User: How does this minibinder sit on its target, a threonine transporter from Gammaproteobacteria?

Target, possibly a single domain: MSERPIFNSALEAGVRAVSFLNTFFPKNLDFEQLIKVDYILVNSSDFGGPQSLHPQTPNRIGELNSRRKTVRSGVDLMKRFGLIDLKLTDTGVYYFASEEAEPFLELMKANYSLEIKDRSKWLAKEVNNYGFERLDRELNNR

Starting design: DLKYFQKIAEDKGMNKKEQKKYLKKIFNGAKKDAKYMKDELLKTVPYEKLSSSGKDFVKGFANIIKETKKLIKKL

In silico complex, binder last:
Amino acid sequence: MSERPIFNSALEAGVRAVSFLNTFFPKNLDFEQLIKVDYILVNSSDFGGPQSLHPQTPNRIGELNSRRKTVRSGVDLMKRFGLIDLKLTDTGVYYFASEEAEPFLELMKANYSLEIKDRSKWLAKEVNNYGFERLDRELNNR
Amino acid sequence: DLKYFQKIAEDKGMNKKEQKKYLKKIFNGAKKDAKYMKDELLKTVPYEKLSSSGKDFVKGFANIIKETKKLIKKL
Repeated sequence: MSERPIFNSALEAGVRAVSFLNTFFPKNLDFEQLIKVDYILVNSSDFGGPQSLHPQTPNRIGELNSRRKTVRSGVDLMKRFGLIDLKLTDTGVYYFASEEAEPFLELMKANYSLEIKDRSKWLAKEVNNYGFERLDRELNNR
Repeated sequence: DLKYFQKIAEDKGMNKKEQKKYLKKIFNGAKKDAKYMKDELLKTVPYEKLSSSGKDFVKGFANIIKETKKLIKKL
């Protein structure tokens, strides 16, 4: 049994994280918030946003759990390449976009990255105006 | 466009000499990262077998490499 290459899924999750954090700059997120953001960015229509990029899944809680691994890999990849920085504080570990993120994303100009940039703008506005409270209610809605 | 990035550096209070050093550093960083990511994607499967997003990433990384080379030359 051969393992499938997971670099593409980690790369996708990493690019989504960098895109949101760059849009959200200078604010930051903890890791649990990054998992929520990753899910919401591609399921945006469920949260009052643009058309979703990913098909709906009937087991939202199960998907959030499996998404944790992919988001961890993607964030670690982006941290390794210097596109995401972290800050250790008394209240935890927080993630934010590095200075390199803007030229990287601005020059990428791929369709997928543009779609994610659009959704990052929508979601950053939501979080800036209302925090995560409304999003968390919808995430827990069964 | 170089002016866009020069404006960012200028807004940080950098003079022309500081802008050149700063922008060269971040363009070289982005180029190096894009090259590694592109090479890693293509190492695992041929381009034709990449997903739609994978193909978009390869094109995007190639564009980063091309455009950063041009931008560094203009500094």

Reply: Every structure and binding outcome here is predicted, and none is measured. The binder uses three helices. Helix 1 rests Phe5 on the target's Pro103, Glu106 and Leu107. Helix 2 sets Met37 among the target's Leu11, Met78, Phe81 and Phe104. Helix 3 gathers Phe57, Phe61 and Ile64 around the target's Met108. This is the first incumbent, meaning the best design so far, on which each new design is built and against which it is judged.

User: What do I26Y, D33R and T44I do?

Reply: The design ranks far worse. Arg33 replaces a repulsion with a salt bridge to target Glu100, Ile44 reaches target Phe7, and Tyr26 stays on target Pro103. However, binder Met37 and Phe61 both leave target Leu11, and that lost packing may outweigh the gains.

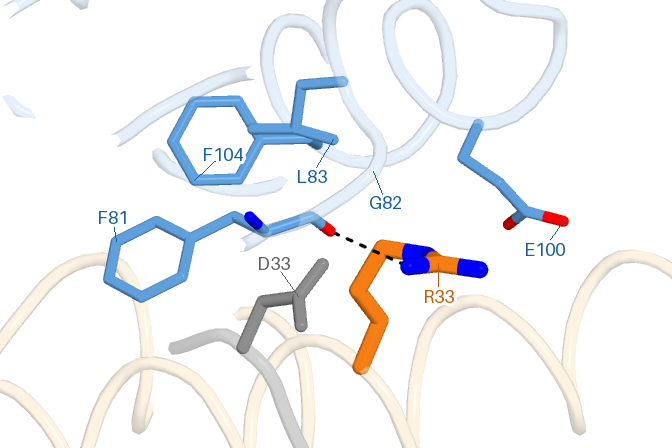
D33R is shown with the old side chain gray, the new one orange, and target residues including Phe81 and Glu100 blue. Throughout, dashed lines are the polar contacts of just the one model drawn; only those that persist from model to model count as bonds in the text.

User: What about Y22F with I26V?

Reply: Predicted affinity rises, making this the incumbent. Phe22 adds target Pro103 to its Glu99 contact, while the smaller Val26 keeps Pro103 and adds target Glu100. Binder Lys25 also pairs with Glu100. The region may fit more snugly, though neither mutation can be credited alone.

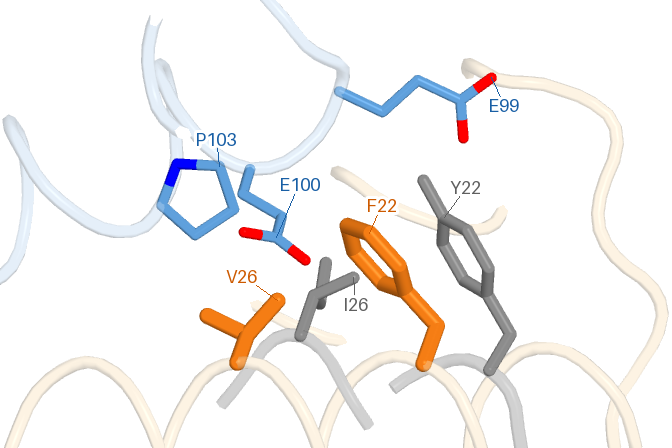
I26V and Y22F appear beside target Glu99, Glu100 and Pro103.

User: And K31L, F57L and T68V?

Reply: They are predicted to impair binding. Leu57 keeps target Glu12 and Val15 but loses Leu11, Met108 and Tyr112, suggesting that leucine cannot fill the ring's space. Val68 settles against target Leu107, and position 31 stays outside the interface.

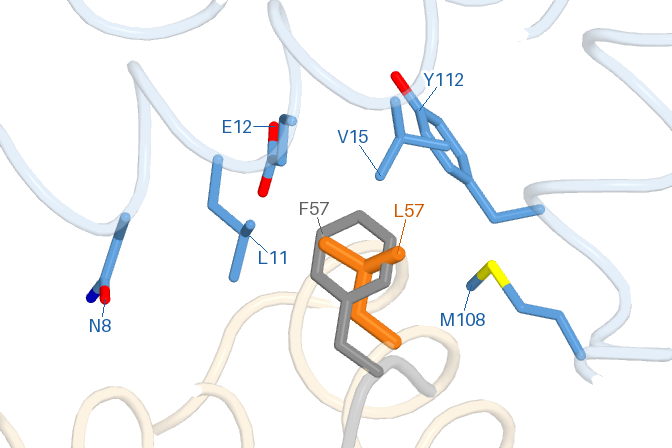
F57L is shown among target Leu11, Val15, Met108 and Tyr112.

User: How do F5L, V26E and V45S fare?

Reply: Predicted affinity falls sharply, and no reliable placement emerges. Val26 lies against target Glu100, so a glutamate there might be repelled, but the changes to Phe5 and Val45 could also matter.

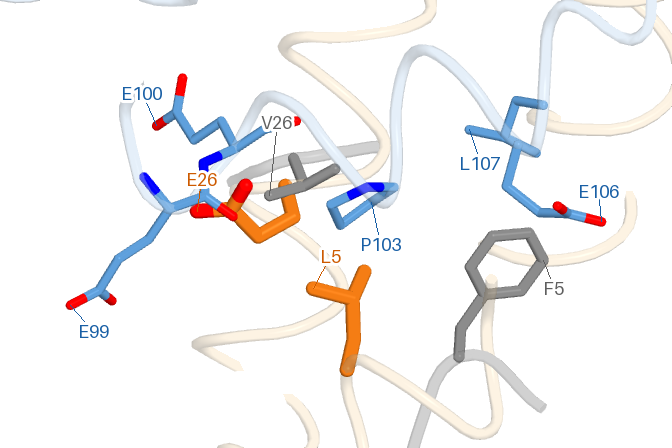
F5L and V26E are overlaid on the earlier pose, near target Glu100, Pro103 and Leu107.

User: What happens with E40G and K74E?

Reply: This is expected to be a weaker binder. Glu40 leans on target Phe7, which glycine only grazes, and position 74 has no lasting contact either way. Lost packing or glycine's poor helix propensity may contribute.

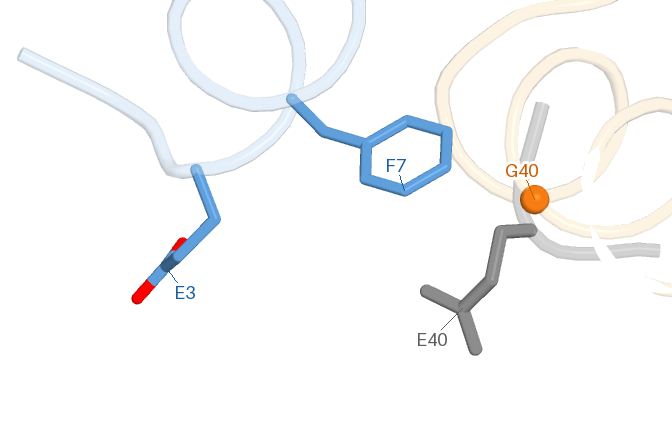
E40G appears beside target Glu3 and Phe7.

User: Suppose E40G comes with D33N and G60D?

Reply: That combination is predicted to improve binding and becomes the incumbent. Where Gly60 hardly meets the target, Asp60 hydrogen-bonds to target Ser113 and the backbone of Lys109 and Ala110. A carboxylate suits a loop's exposed amide groups. Asn33 adds a hydrogen bond to the backbone of target Phe81, and binder Thr44 gains one to target Asn8. Gly40 may simply be carried along.

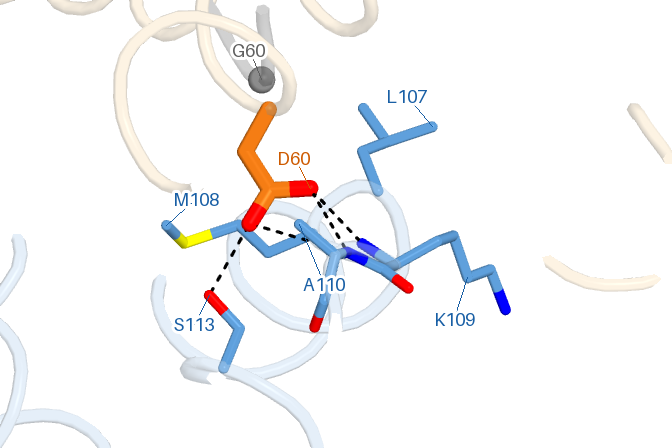
G60D is shown with target Lys109, Ala110 and Ser113.

User: What of I8L, E10K and G29A?

Reply: The design ranks better and takes over as incumbent, although the contacts do not clearly explain why. Leu8 keeps target Glu102 but loses Pro103, Ala29 brushes target Glu100, and Lys10 stays clear. Alanine may steady the helix, and lysine may complement the acidic surface from a distance.

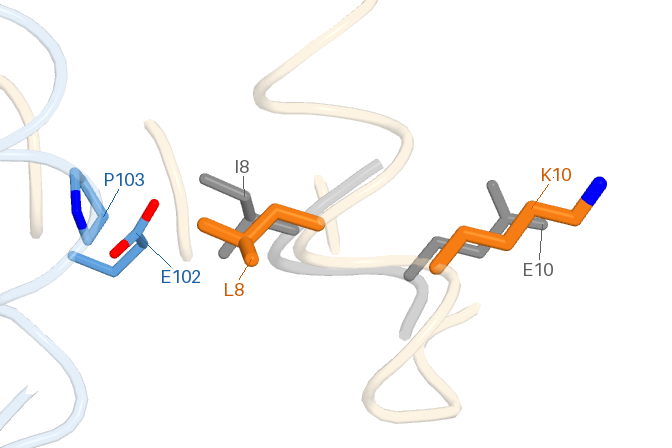
I8L and E10K are drawn with target Glu102 and Pro103.

User: How about F5A, S51R and E67V?

Reply: Binding is less likely, by the model. Ala5 retains target Pro103 but cannot reach Glu106 or Leu107. Arg51 gains a salt bridge to target Glu12 and Val67 meets Leu107, apparently too little to replace the ring.

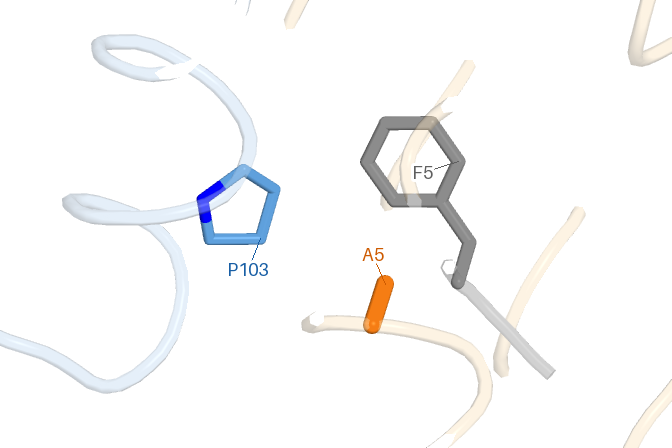
F5A appears by target Pro103, with the old binder overlaid on the new pose.

User: And K25R with S53P?

Reply: Predicted affinity is about level, so the incumbent stays. Arg25 extends the salt bridging from target Glu99 to Glu100 as well. Pro53 loses serine's hydrogen bond to target Glu12, but binder Ser51 supplies one, perhaps compensating.

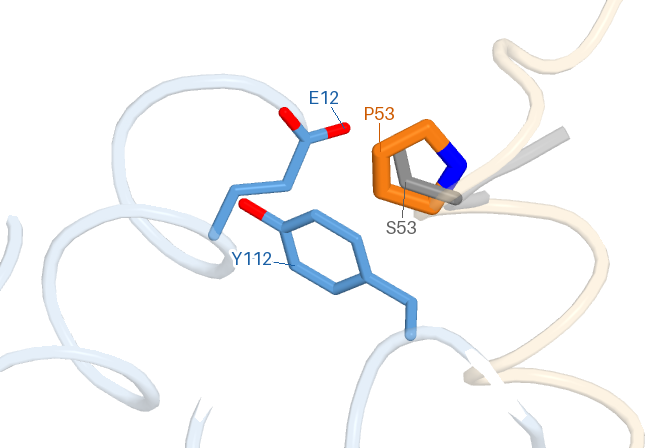
S53P is shown beside target Glu12 and Tyr112.

User: What do L8I, F22A and T44S do?

Reply: The design ranks about the same and is not adopted. Ile8 leaves target Glu102, Ala22 leaves target Glu99, and Ser44 gives up threonine's contacts around target Phe7 and Asn8. New packing by binder Leu2 on target Pro103 and Leu107 may offset this.

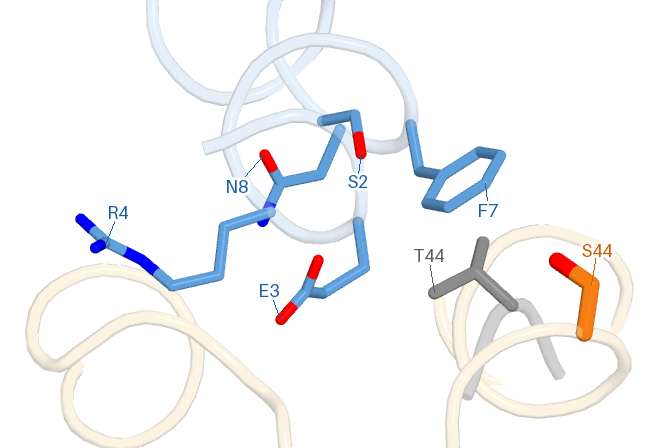
T44S appears with target Glu3, Arg4, Phe7 and Asn8.

User: What about N33L, Y36L and G40A?

Reply: This is expected to be a much weaker binder. Leu33 touches target Phe81 and Leu83 but cannot make asparagine's hydrogen bond, and Leu36 loses tyrosine's hold on target Phe7 and Phe81. Either loss could matter, despite Ala40 settling onto Phe7.

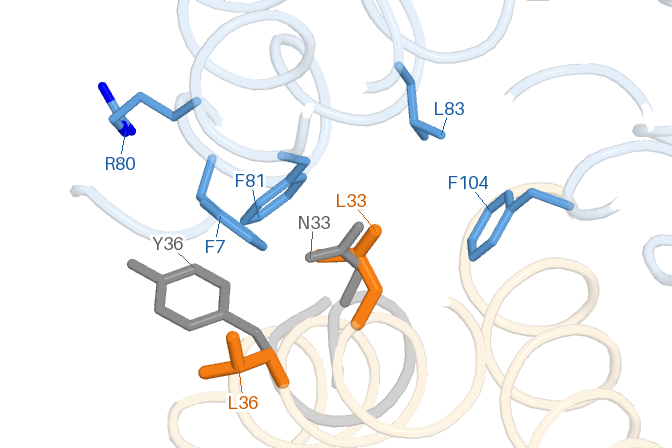
N33L and Y36L are shown near target Phe7, Phe81 and Leu83.

User: How does T44S do alongside D60S?

Reply: Predicted affinity falls steeply, and the binder shifts. Ser60 lies against target Phe104 without aspartate's hydrogen bonds to the loop, while Ser44 again disengages. Since T44S also occurs in a design that holds level, D60S is the likelier cause.

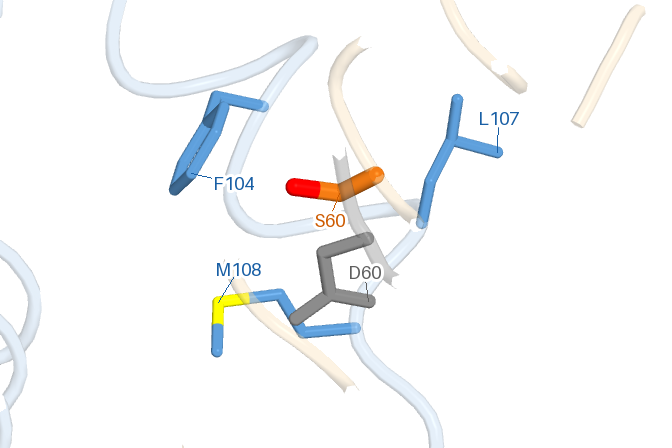
D60S appears near target Phe104, Leu107 and Met108, with the old binder overlaid on the new pose.

User: And Y4I, F5D and A30L?

Reply: The design ranks worse. Ile4 gains packing but loses tyrosine's hydrogen bond to target Glu102. Asp5 keeps only target Pro103 and brings negative charge to an acidic area, plausibly a poor exchange for a ring. Leu30 adds Pro103 to its contact with target Phe104.

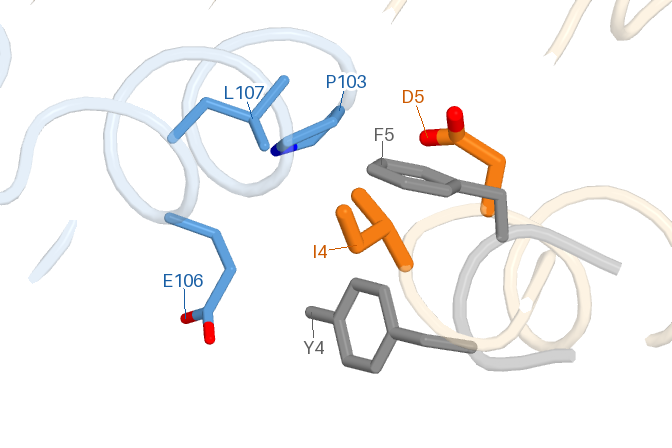
Y4I and F5D appear by target Pro103, Glu106 and Leu107, with the old binder overlaid on the new pose.

User: What comes of F5L, T44V and E67K?

Reply: These mutations are predicted to impair binding. Leu5 no longer reaches target Leu107, which position 67 still only skims. Val44, lacking a hydroxyl, loses the bond to target Asn8 and keeps only Arg4. The effects cannot be separated.

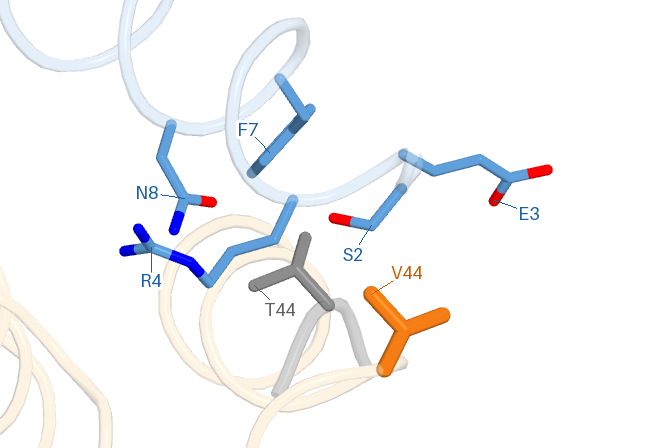
T44V is drawn with target Arg4, Phe7 and Asn8.

User: What about A30Y with D60L?

Reply: Binding is far less likely, by the model, which finds no dependable pose. Leucine cannot reproduce Asp60's hydrogen bonds, and tyrosine may crowd the spot where Ala30 meets target Phe104.

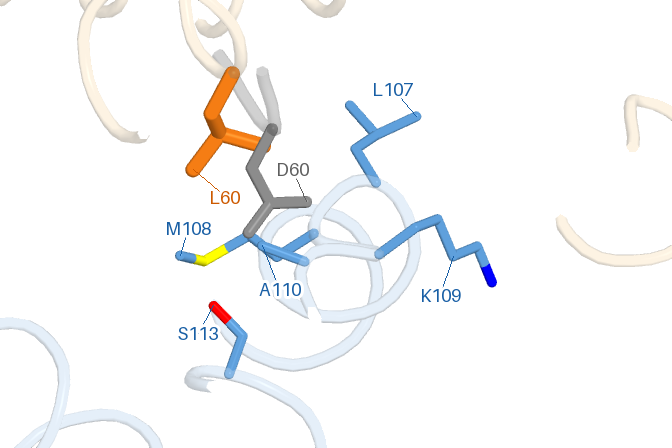
D60L is shown with target Lys109, Ala110 and Ser113.

User: And L41S with D60F?

Reply: The design ranks far worse, and its placement is uncertain. Phe60 presumably leaves the target loop without a polar partner, while Ser41 removes a hydrophobic side chain that rests on target Phe7, Asn8 and Leu11.

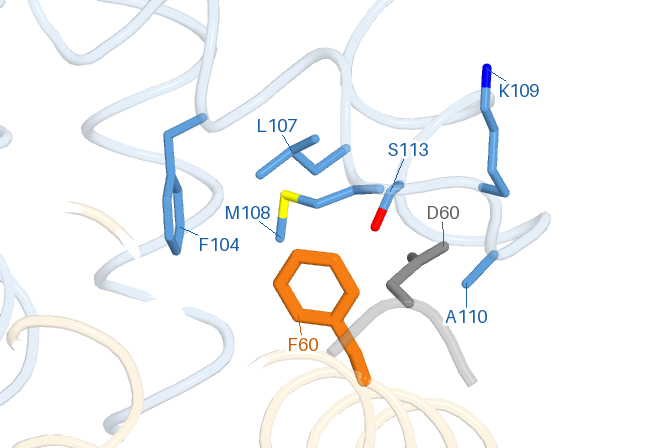
D60F appears with target Phe104, Met108, Ala110 and Ser113.

User: How do S53V and D60E fare?

Reply: Predicted affinity falls. Glu60 keeps aspartate's hydrogen bonds, which may be why the drop is smaller than with serine, leucine or phenylalanine. Val53 loses the hydrogen bond to target Glu12, so either that or glutamate's extra length could be responsible.

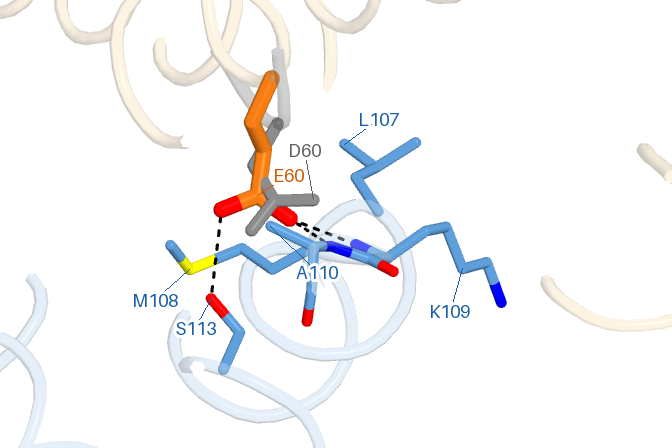
D60E is drawn beside target Lys109, Ala110 and Ser113.

User: What do A30L, K43L and F61Y do?

Reply: A weaker binder is expected. Tyr61 keeps target Leu11 and Met108 but loses Phe104, perhaps because its hydroxyl fits poorly in a nonpolar patch. Leu30 again adds target Pro103, Leu43 grazes target Arg4, and binder Met37 slips off target Met78.

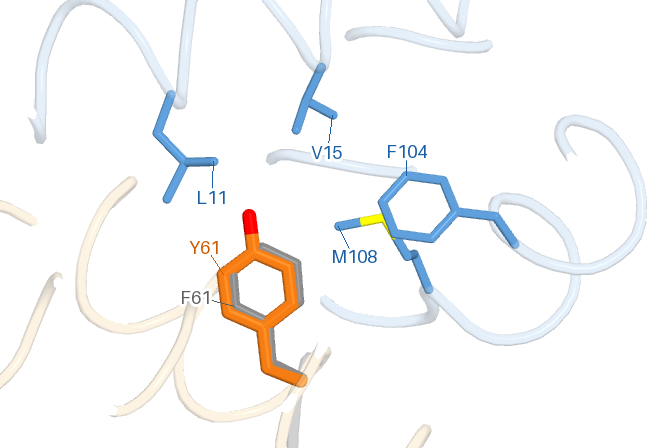
F61Y is shown among target Leu11, Val15, Phe104 and Met108.

User: Which design is best overall?

Reply: The incumbent carrying I8L, E10K, Y22F, I26V, G29A, D33N, E40G and G60D ranks far better than the start, with a confidently predicted interface.

Its sequence: DLKYFQKLAKDKGMNKKEQKKFLKKVFNAAKKNAKYMKDGLLKTVPYEKLSSSGKDFVKDFANIIKETKKLIKKL

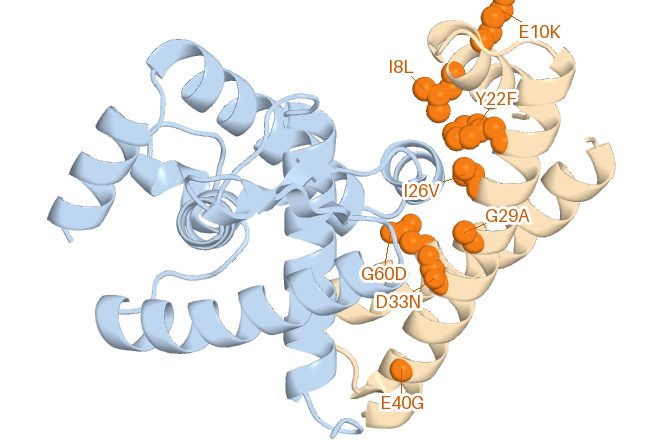
The final complex shows the target pale blue, the binder pale orange, and side chains changed from the start as orange spheres.

User: What does this target want from a binder?

Reply: The predictions favor a hydrophobic center edged with well-placed hydrogen bonds. Binder Met37, Leu41, Phe57, Phe61 and Ile64 cover the patch around target Leu11, Phe104 and Met108. Aromatic rings flank it, with binder Phe5 on target Pro103 and Leu107, and binder Tyr36 on target Phe7 and Phe81.

The clearest polar preference is a carboxylate at position 60, preferably aspartate, facing the target's Lys109 and Ala110 backbone and Ser113. The favored design also bonds Asn33 to the backbone of target Phe81 and Ser53 to target Glu12.

Because mutations come in groups, the lessons for single positions are inferences. The predictions argue against shrinking the rings at 5, 36 and 57, removing the carboxylate at 60, making 41 or 61 more polar, and placing acids at 5 or 26 near the target's glutamates. They also disfavor gaining a salt bridge at the cost of hydrophobic packing.